# Reviewing a minibinder for an ABC transporter ATP-binding protein

A phenylalanine on a β-strand marks this site, with both a strand and a helix of the 68-residue starting binder resting against it. It belongs to the target, an ABC transporter ATP-binding protein from Bacteroidota, possibly a single domain of it. All structures and binding outcomes here are computed, not measured.

Target: MSSYVRLNFIRALMHDPDILFLDEPTSGLDPVNARILKDIILDQKAKGKTIFITTHNMHDADELCDRISFIVDGELMITETPKKLKLKHGKPKVRVEYSENGRAAKVEEFPIANLGKDSRFLEIVKNCEVISIHSQEASLDEVFIKITGKNLV

Starting binder and first lead: RDYYALFRNPGALKLAARAAKEQVEEGPINTVIIIIPGSAEELAEVDDEELLEEMDELSELVRRKRRQ

The predicted pose of the binder on its target:
Amino acid sequence: MSSYVRLNFIRALMHDPDILFLDEPTSGLDPVNARILKDIILDQKAKGKTIFITTHNMHDADELCDRISFIVDGELMITETPKKLKLKHGKPKVRVEYSENGRAAKVEEFPIANLGKDSRFLEIVKNCEVISIHSQEASLDEVFIKITGKNLV
Amino acid sequence: RDYYALFRNPGALKLAARAAKEQVEEGPINTVIIIIPGSAEELAEVDDEELLEEMDELSELVRRKRRQ
């Protein structure tokens, strides 16, 4: 799919620009080509290039960017690092996968705050076969919706 | 010019360039992302000269901050 876009981007990199403006660079790419392009962007970033990216894909934003600005209706809502955005506006969770009496695995999520006082979490840990426990940061998708009040397309 | 630009939506890119200038003035320069979730049609009308001027100004600002 977009072999033309990738080829043009590679040609431009041969000129070794210090500054890159990438408008929706992974839009319309299949996952394999999107991964390749993101790896090239990360390599350029590691070389000290300044890179400005627009995207609606919050996973790409989280992976690629040091700082993020949300713009809604032409207004800059907030500028901050992905980590701080998630900490200030997200609700980190613990995801527990467990089995009761050999039955199919179940998944429940709990707020990480006061986890040791959550009676349901404690019941699962005490009485069930726990398969995995993972702490999970809030996603930038959740943060975007919370800050802007809008859903991502 | 020492920059490369991929244009898909000039209106969105103009707004991104304006936001990026604020980011560059406010802190260290690395990667900036600007998310535009609204209607792109409301942003459609952009003068190419204005867009290029915005991008040139941003590029000048970046180069100046790198020298400091």

Substituted residues always belong to the binder, and their contact partners to the target.

## Design 1

The substitutions are leucine 6 to phenylalanine and isoleucine 34 to valine. Leu6 touches target Val5 and Leu22, while Ile34 touches Ile71. Computed binding holds steady, and the lead stays. Phe6 keeps Val5 and Val34 makes only backbone contact, suggesting some tolerance for hydrophobic swaps.

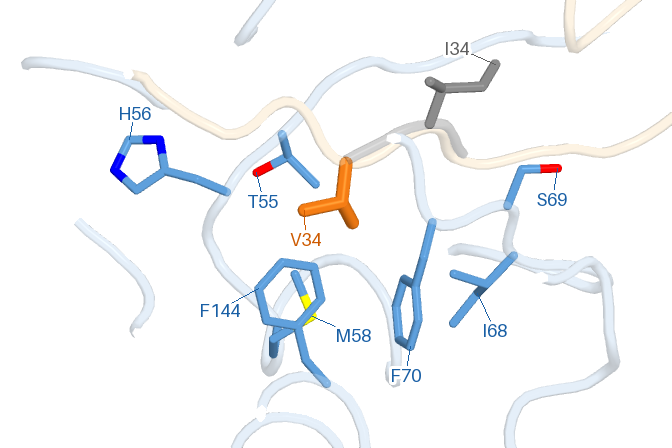
Isoleucine 34 to valine near Thr55 and Ser69, with the old side chain gray, the new orange and target residues blue. Here and below, any dashes link polar atoms that lie close in one sampled model; a bond that most other predictions lack is treated as absent in the text.

## Design 2

This design changes alanine 5 to methionine, asparagine 9 to tyrosine, isoleucine 34 to leucine and isoleucine 35 to asparagine. The originals meet, respectively, target Phe21, Asp23, Ile71 and a patch including Met58 and Phe70. Computed binding drops sharply. No reliable pose emerges, so burial of polar Asn35 is only one possible cause.

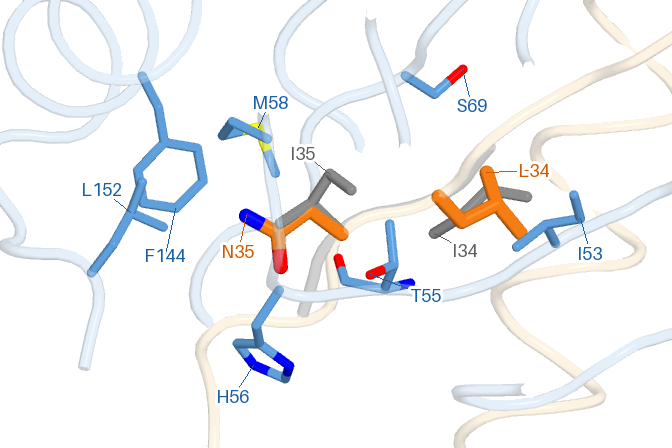
Isoleucine 35 to asparagine and isoleucine 34 to leucine near target Thr55 and Met58.

## Design 3

Glutamine 23 to leucine joins asparagine 30 to glutamate, aspartate 48 to glutamate and arginine 66 to lysine. Gln23 hydrogen-bonds target Ser69, Asn30 touches Asp66, Asp48 has no stable partner, and Arg66 pairs with Asp18. Computed binding barely moves, and nothing is kept. Leu23 touches Thr79, Glu30 approaches Asp66 and Lys66 bonds only Thr50, so the Asp18 salt bridge seems dispensable.

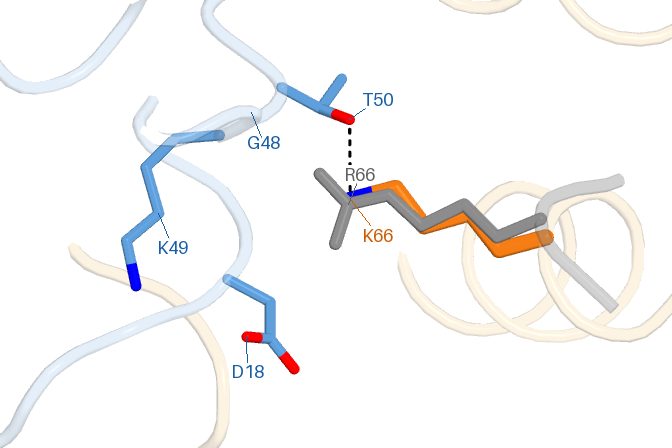
Arginine 66 to lysine near target Asp18 and Thr50.

## Design 4

Tyrosine 4 to aspartate accompanies proline 37 to aspartate. Tyr4 lies among target Phe9, Ala12, Pro17, Leu20 and Leu22; Pro37 rests on Val72 and Phe144. Computed binding goes down. Both positions lose that packing, probably because short, charged side chains suit nonpolar surfaces poorly.

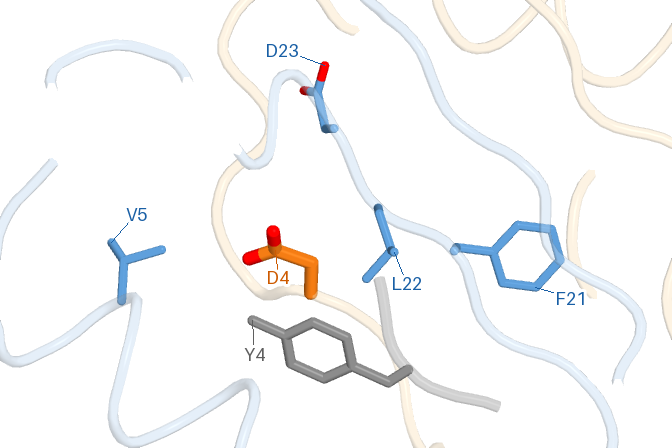
Tyrosine 4 to aspartate near target Phe21 and Leu22, with the old binder overlaid on the new pose.

## Design 5

Phenylalanine 7 to arginine comes with valine 32 to isoleucine. Phe7 grazes target Asp23, and Val32 touches Phe52. With computed binding essentially unchanged, the lead stands. Both replacements reproduce the old contacts, which likely explains the tie.

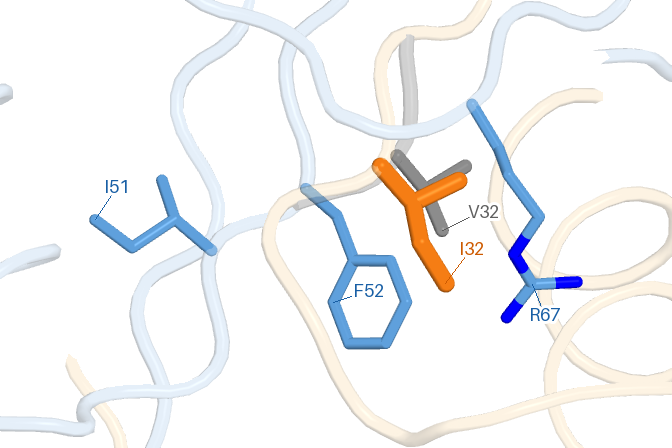
Valine 32 to isoleucine near target Ile51 and Phe52.

## Design 6

Proline 37 to methionine and methionine 55 to glutamate alter residues resting on target Phe144 and Phe21, respectively. The pair lowers computed binding. Without a trustworthy pose the cause is uncertain, though a charge beside Phe21 could be costly.

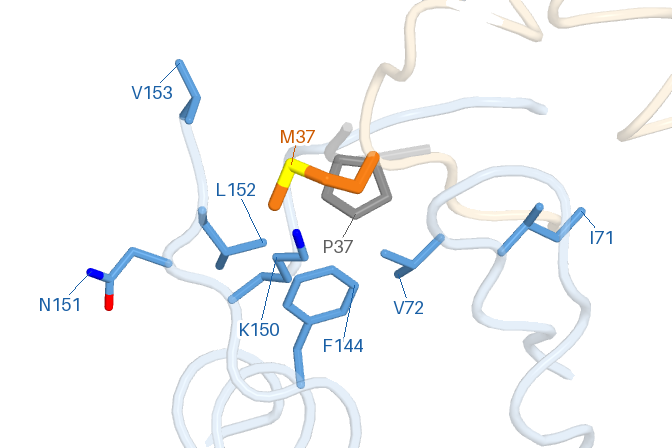
Proline 37 to methionine near target Val72 and Phe144.

## Design 7

Phenylalanine 7 to valine is paired with alanine 12 to arginine. Phe7 skims target Asp23, while binder Ala12, in the first helix, has no stable partner. Computed binding rises sharply, making this the current lead. Arg12 forms a salt bridge with Asp23 and lies against Thr54, while Val7 remains peripheral. The charge pair is the likelier cause, although neither substitution is tested alone.

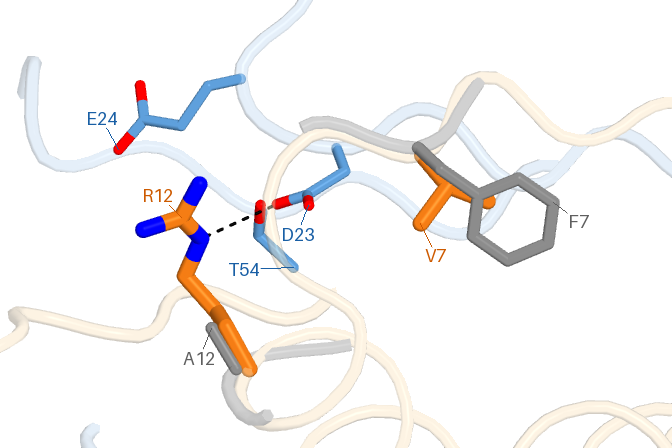
Alanine 12 to arginine and phenylalanine 7 to valine near target Asp23 and Thr54.

## Design 8

The substitutions are tyrosine 4 to aspartate, arginine 12 to methionine, isoleucine 29 to methionine and valine 32 to leucine. In the current lead these positions contact the target's Phe9 patch, Asp23, Thr50 and Ile53, respectively. Computed binding falls. Asp4 covers less of the patch, Met12 loses the salt bridge, Met29 shifts to Arg67 and Leu32 sits loosely. Several losses may contribute.

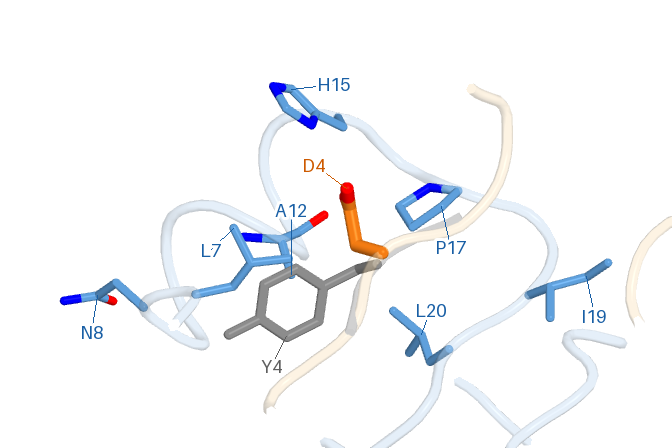
Tyrosine 4 to aspartate near target His15 and Pro17.

## Design 9

Isoleucine 33 to histidine and methionine 55 to aspartate replace residues touching target Phe52 and Phe21, respectively. A large drop in computed binding follows. His33 sits among Ala61, Cys65 and Ile68, and Asp55 leaves Phe21. Burying a polar ring and losing hydrophobic contact are both plausible costs.

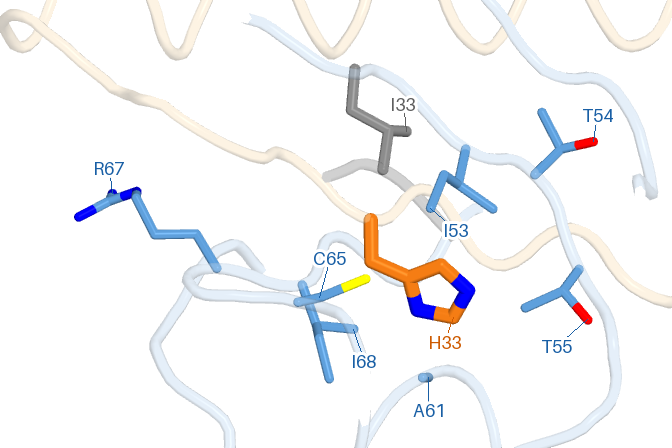
Isoleucine 33 to histidine near target Ala61, Cys65 and Ile68.

## Design 10

Two loop residues change: asparagine 30 to serine and glutamate 42 to leucine. Asn30 brushes target Asp66, and Glu42 lies near the similarly charged Asp73. Computed binding stays level, so neither is kept. Ser30 rests on Asp66 and Leu42 on Asp73; relieving that repulsion apparently offers little here.

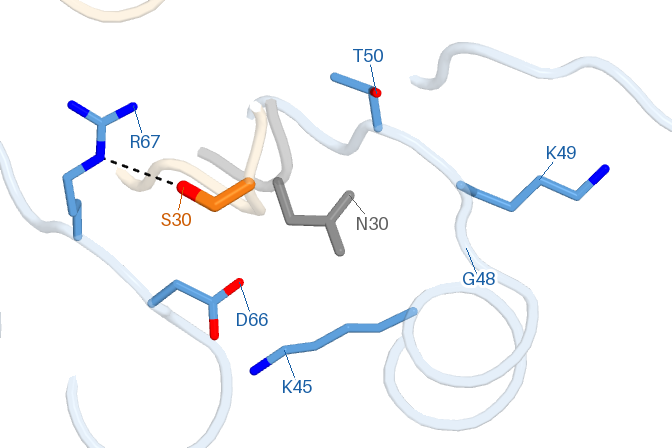
Asparagine 30 to serine near target Asp66 and Arg67.

## Design 11

This design combines glutamine 23 to leucine, asparagine 30 to aspartate, isoleucine 33 to alanine and methionine 55 to leucine. Their old target partners include Ser69, Asp66, Phe52 and Phe21, respectively. Computed binding goes up, and all four enter the current lead. Leu23 meets Leu76 and Thr79, Asp30 pairs with Arg67 despite nearby Asp66, Ala33 fits against Ala61, Cys65 and Ile68, and Leu55 retains Phe21. Better fit and the new salt bridge may share the credit.

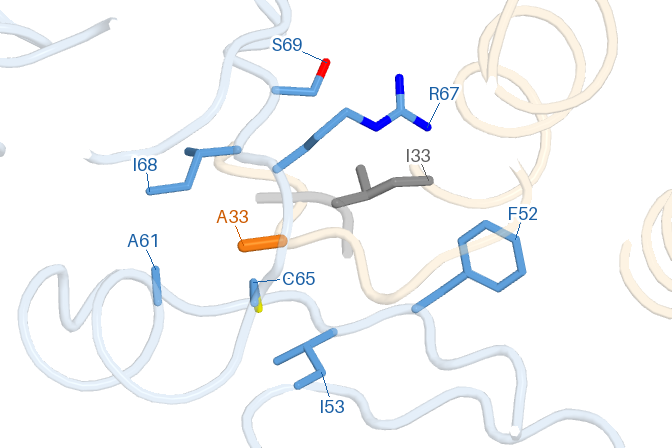
Isoleucine 33 to alanine near target Ala61, Cys65 and Ile68.

## Design 12

Arginine 8 to histidine accompanies arginine 66 to glutamine. Arg8 hydrogen-bonds the backbone of the target's Asp23–Ser27 loop, and Arg66 bonds Gly48 and Thr50. Little changes in computed binding, and the lead remains. His8 still holds Asp23 and Glu24, while Gln66 hardly reaches Thr50, suggesting the lost bonds matter little.

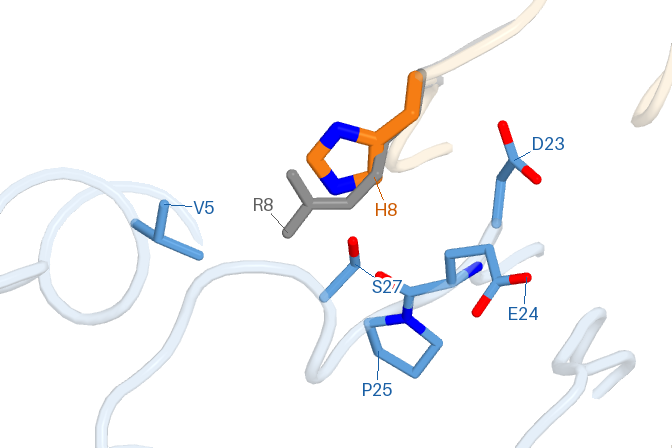
Arginine 8 to histidine near target Asp23 and Glu24.

## Design 13

Alanine 19 to methionine joins alanine 33 to tyrosine, isoleucine 36 to valine and leucine 58 to tyrosine. Ala19 and Ile36 touch target Ile71, Ala33 the Cys65 patch, and Leu58 both Phe21 and Phe52. Computed binding declines. Met19 and Tyr58 keep their partners, but Val36 loosens and Tyr33 loses its backbone pairing, perhaps because the ring is too bulky.

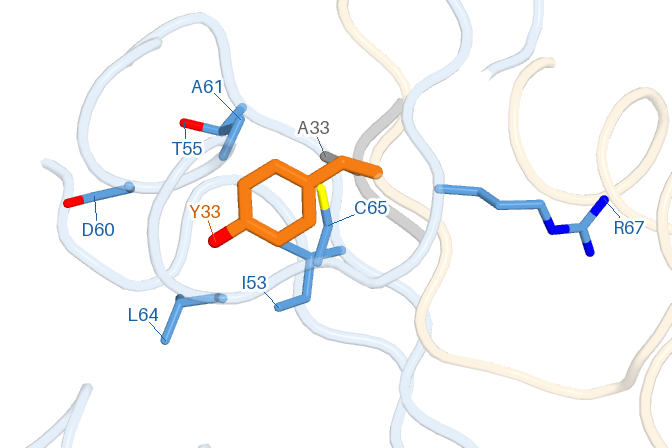
Alanine 33 to tyrosine near target Ile53 and Cys65.

## Design 14

The substitutions are alanine 16 to tyrosine, proline 28 to phenylalanine, serine 59 to proline and valine 62 to phenylalanine. Ala16 grazes target Thr54, Pro28 touches Arg67, Ser59 skims Ile19, and Val62 contacts Ile19, Thr50 and Phe52. Computed binding falls steeply. Tyr16 reaches Asp23, binder Arg12 loses its salt bridge, and Phe62 misses Phe52. Crowding may be responsible, and Pro59 may also distort its helix.

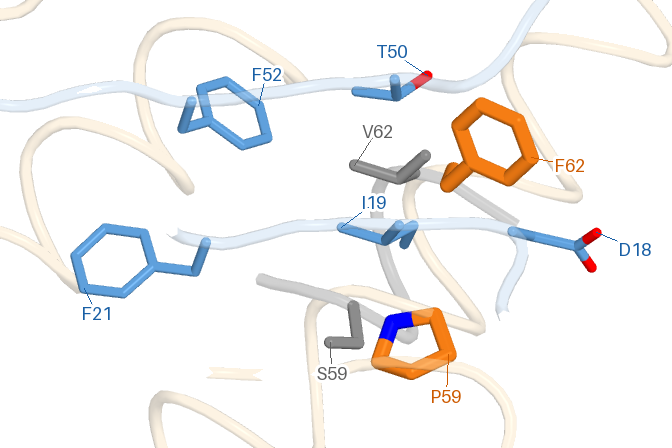
Valine 62 to phenylalanine and serine 59 to proline near target Ile19 and Phe52.

## Design 15

Arginine 8 to proline comes with aspartate 30 to asparagine. Arg8 holds the target's Asp23 loop, and Asp30 pairs with Arg67. Together they send computed binding far down. Pro8 touches Asp23 but cannot donate hydrogen bonds, and neutral Asn30 loses the salt bridge. Either loss could matter.

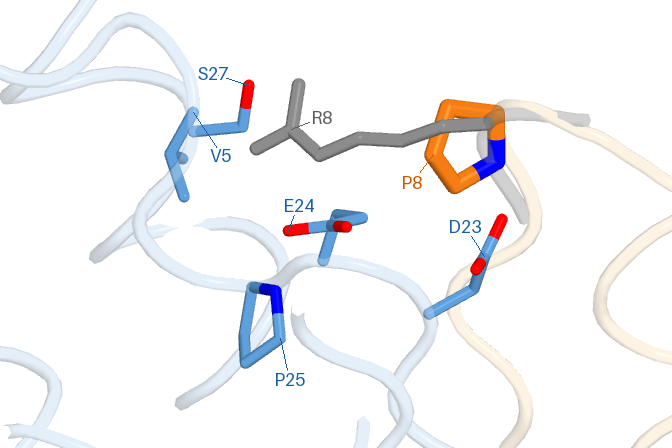
Arginine 8 to proline near target Asp23 and Ser27.

## Design 16

Leucine 23 to glutamine is paired with arginine 66 to tyrosine. Leu23 touches target Leu76 and Thr79, while Arg66 bonds Gly48 and Thr50. Computed binding goes down. Gln23 keeps only Thr79, Tyr66 has no stable partner, and binder Asp30 loses its bridge to Arg67, so the cost may be spread across several positions.

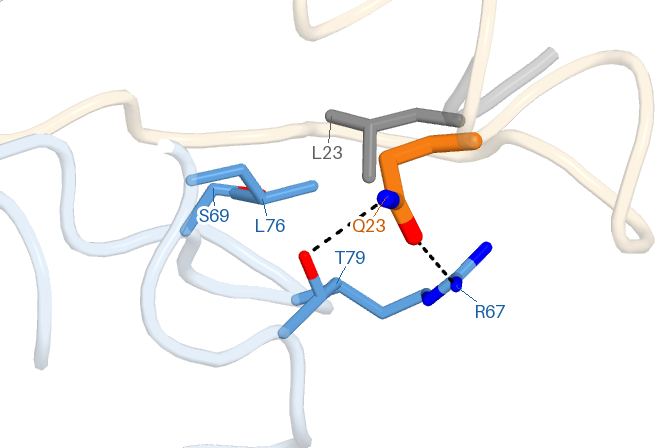
Leucine 23 to glutamine near target Leu76 and Thr79.

## What the predictions favor

Design 11 is the best overall, carrying Val7, Arg12, Leu23, Asp30, Ala33 and Leu55. Its computed binding is far above the starting binder's, and its interface is confidently predicted.

Final sequence: RDYYALVRNPGRLKLAARAAKELVEEGPIDTVAIIIPGSAEELAEVDDEELLEELDELSELVRRKRRQ

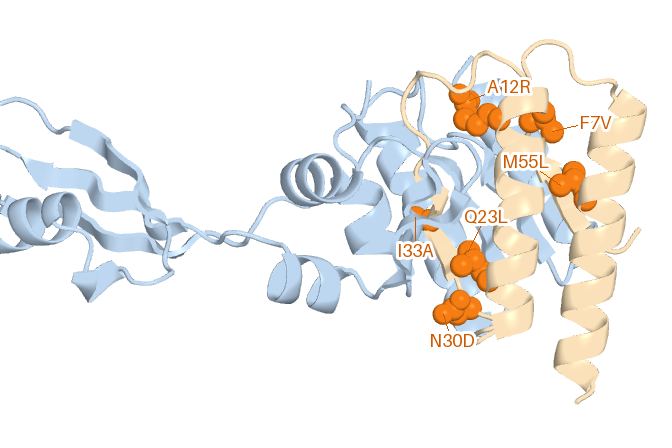
The final complex, with the target pale blue, the binder pale orange and substituted side chains as orange spheres.

The predictions favor two binder strands that pair with the target's backbone, supported by hydrophobic side chains. Binder Tyr4 covers the patch around target Phe9, and Ile35 meets Met58 and Phe70. Binder Leu55, Leu58 and Val62 together cover target Phe21 and Phe52. A small residue at binder position 33 and leucine at 23 are favored as part of a combination.

Around this core, the models favor arginine at binder position 12 facing target Asp23, aspartate at 30 facing Arg67, and a hydrogen-bond donor at 8. They disfavor acidic residues at 4, 37 and 55, rings at 33, asparagine at 35, and proline at 8 or 59, though each warning comes from substitutions made together with others.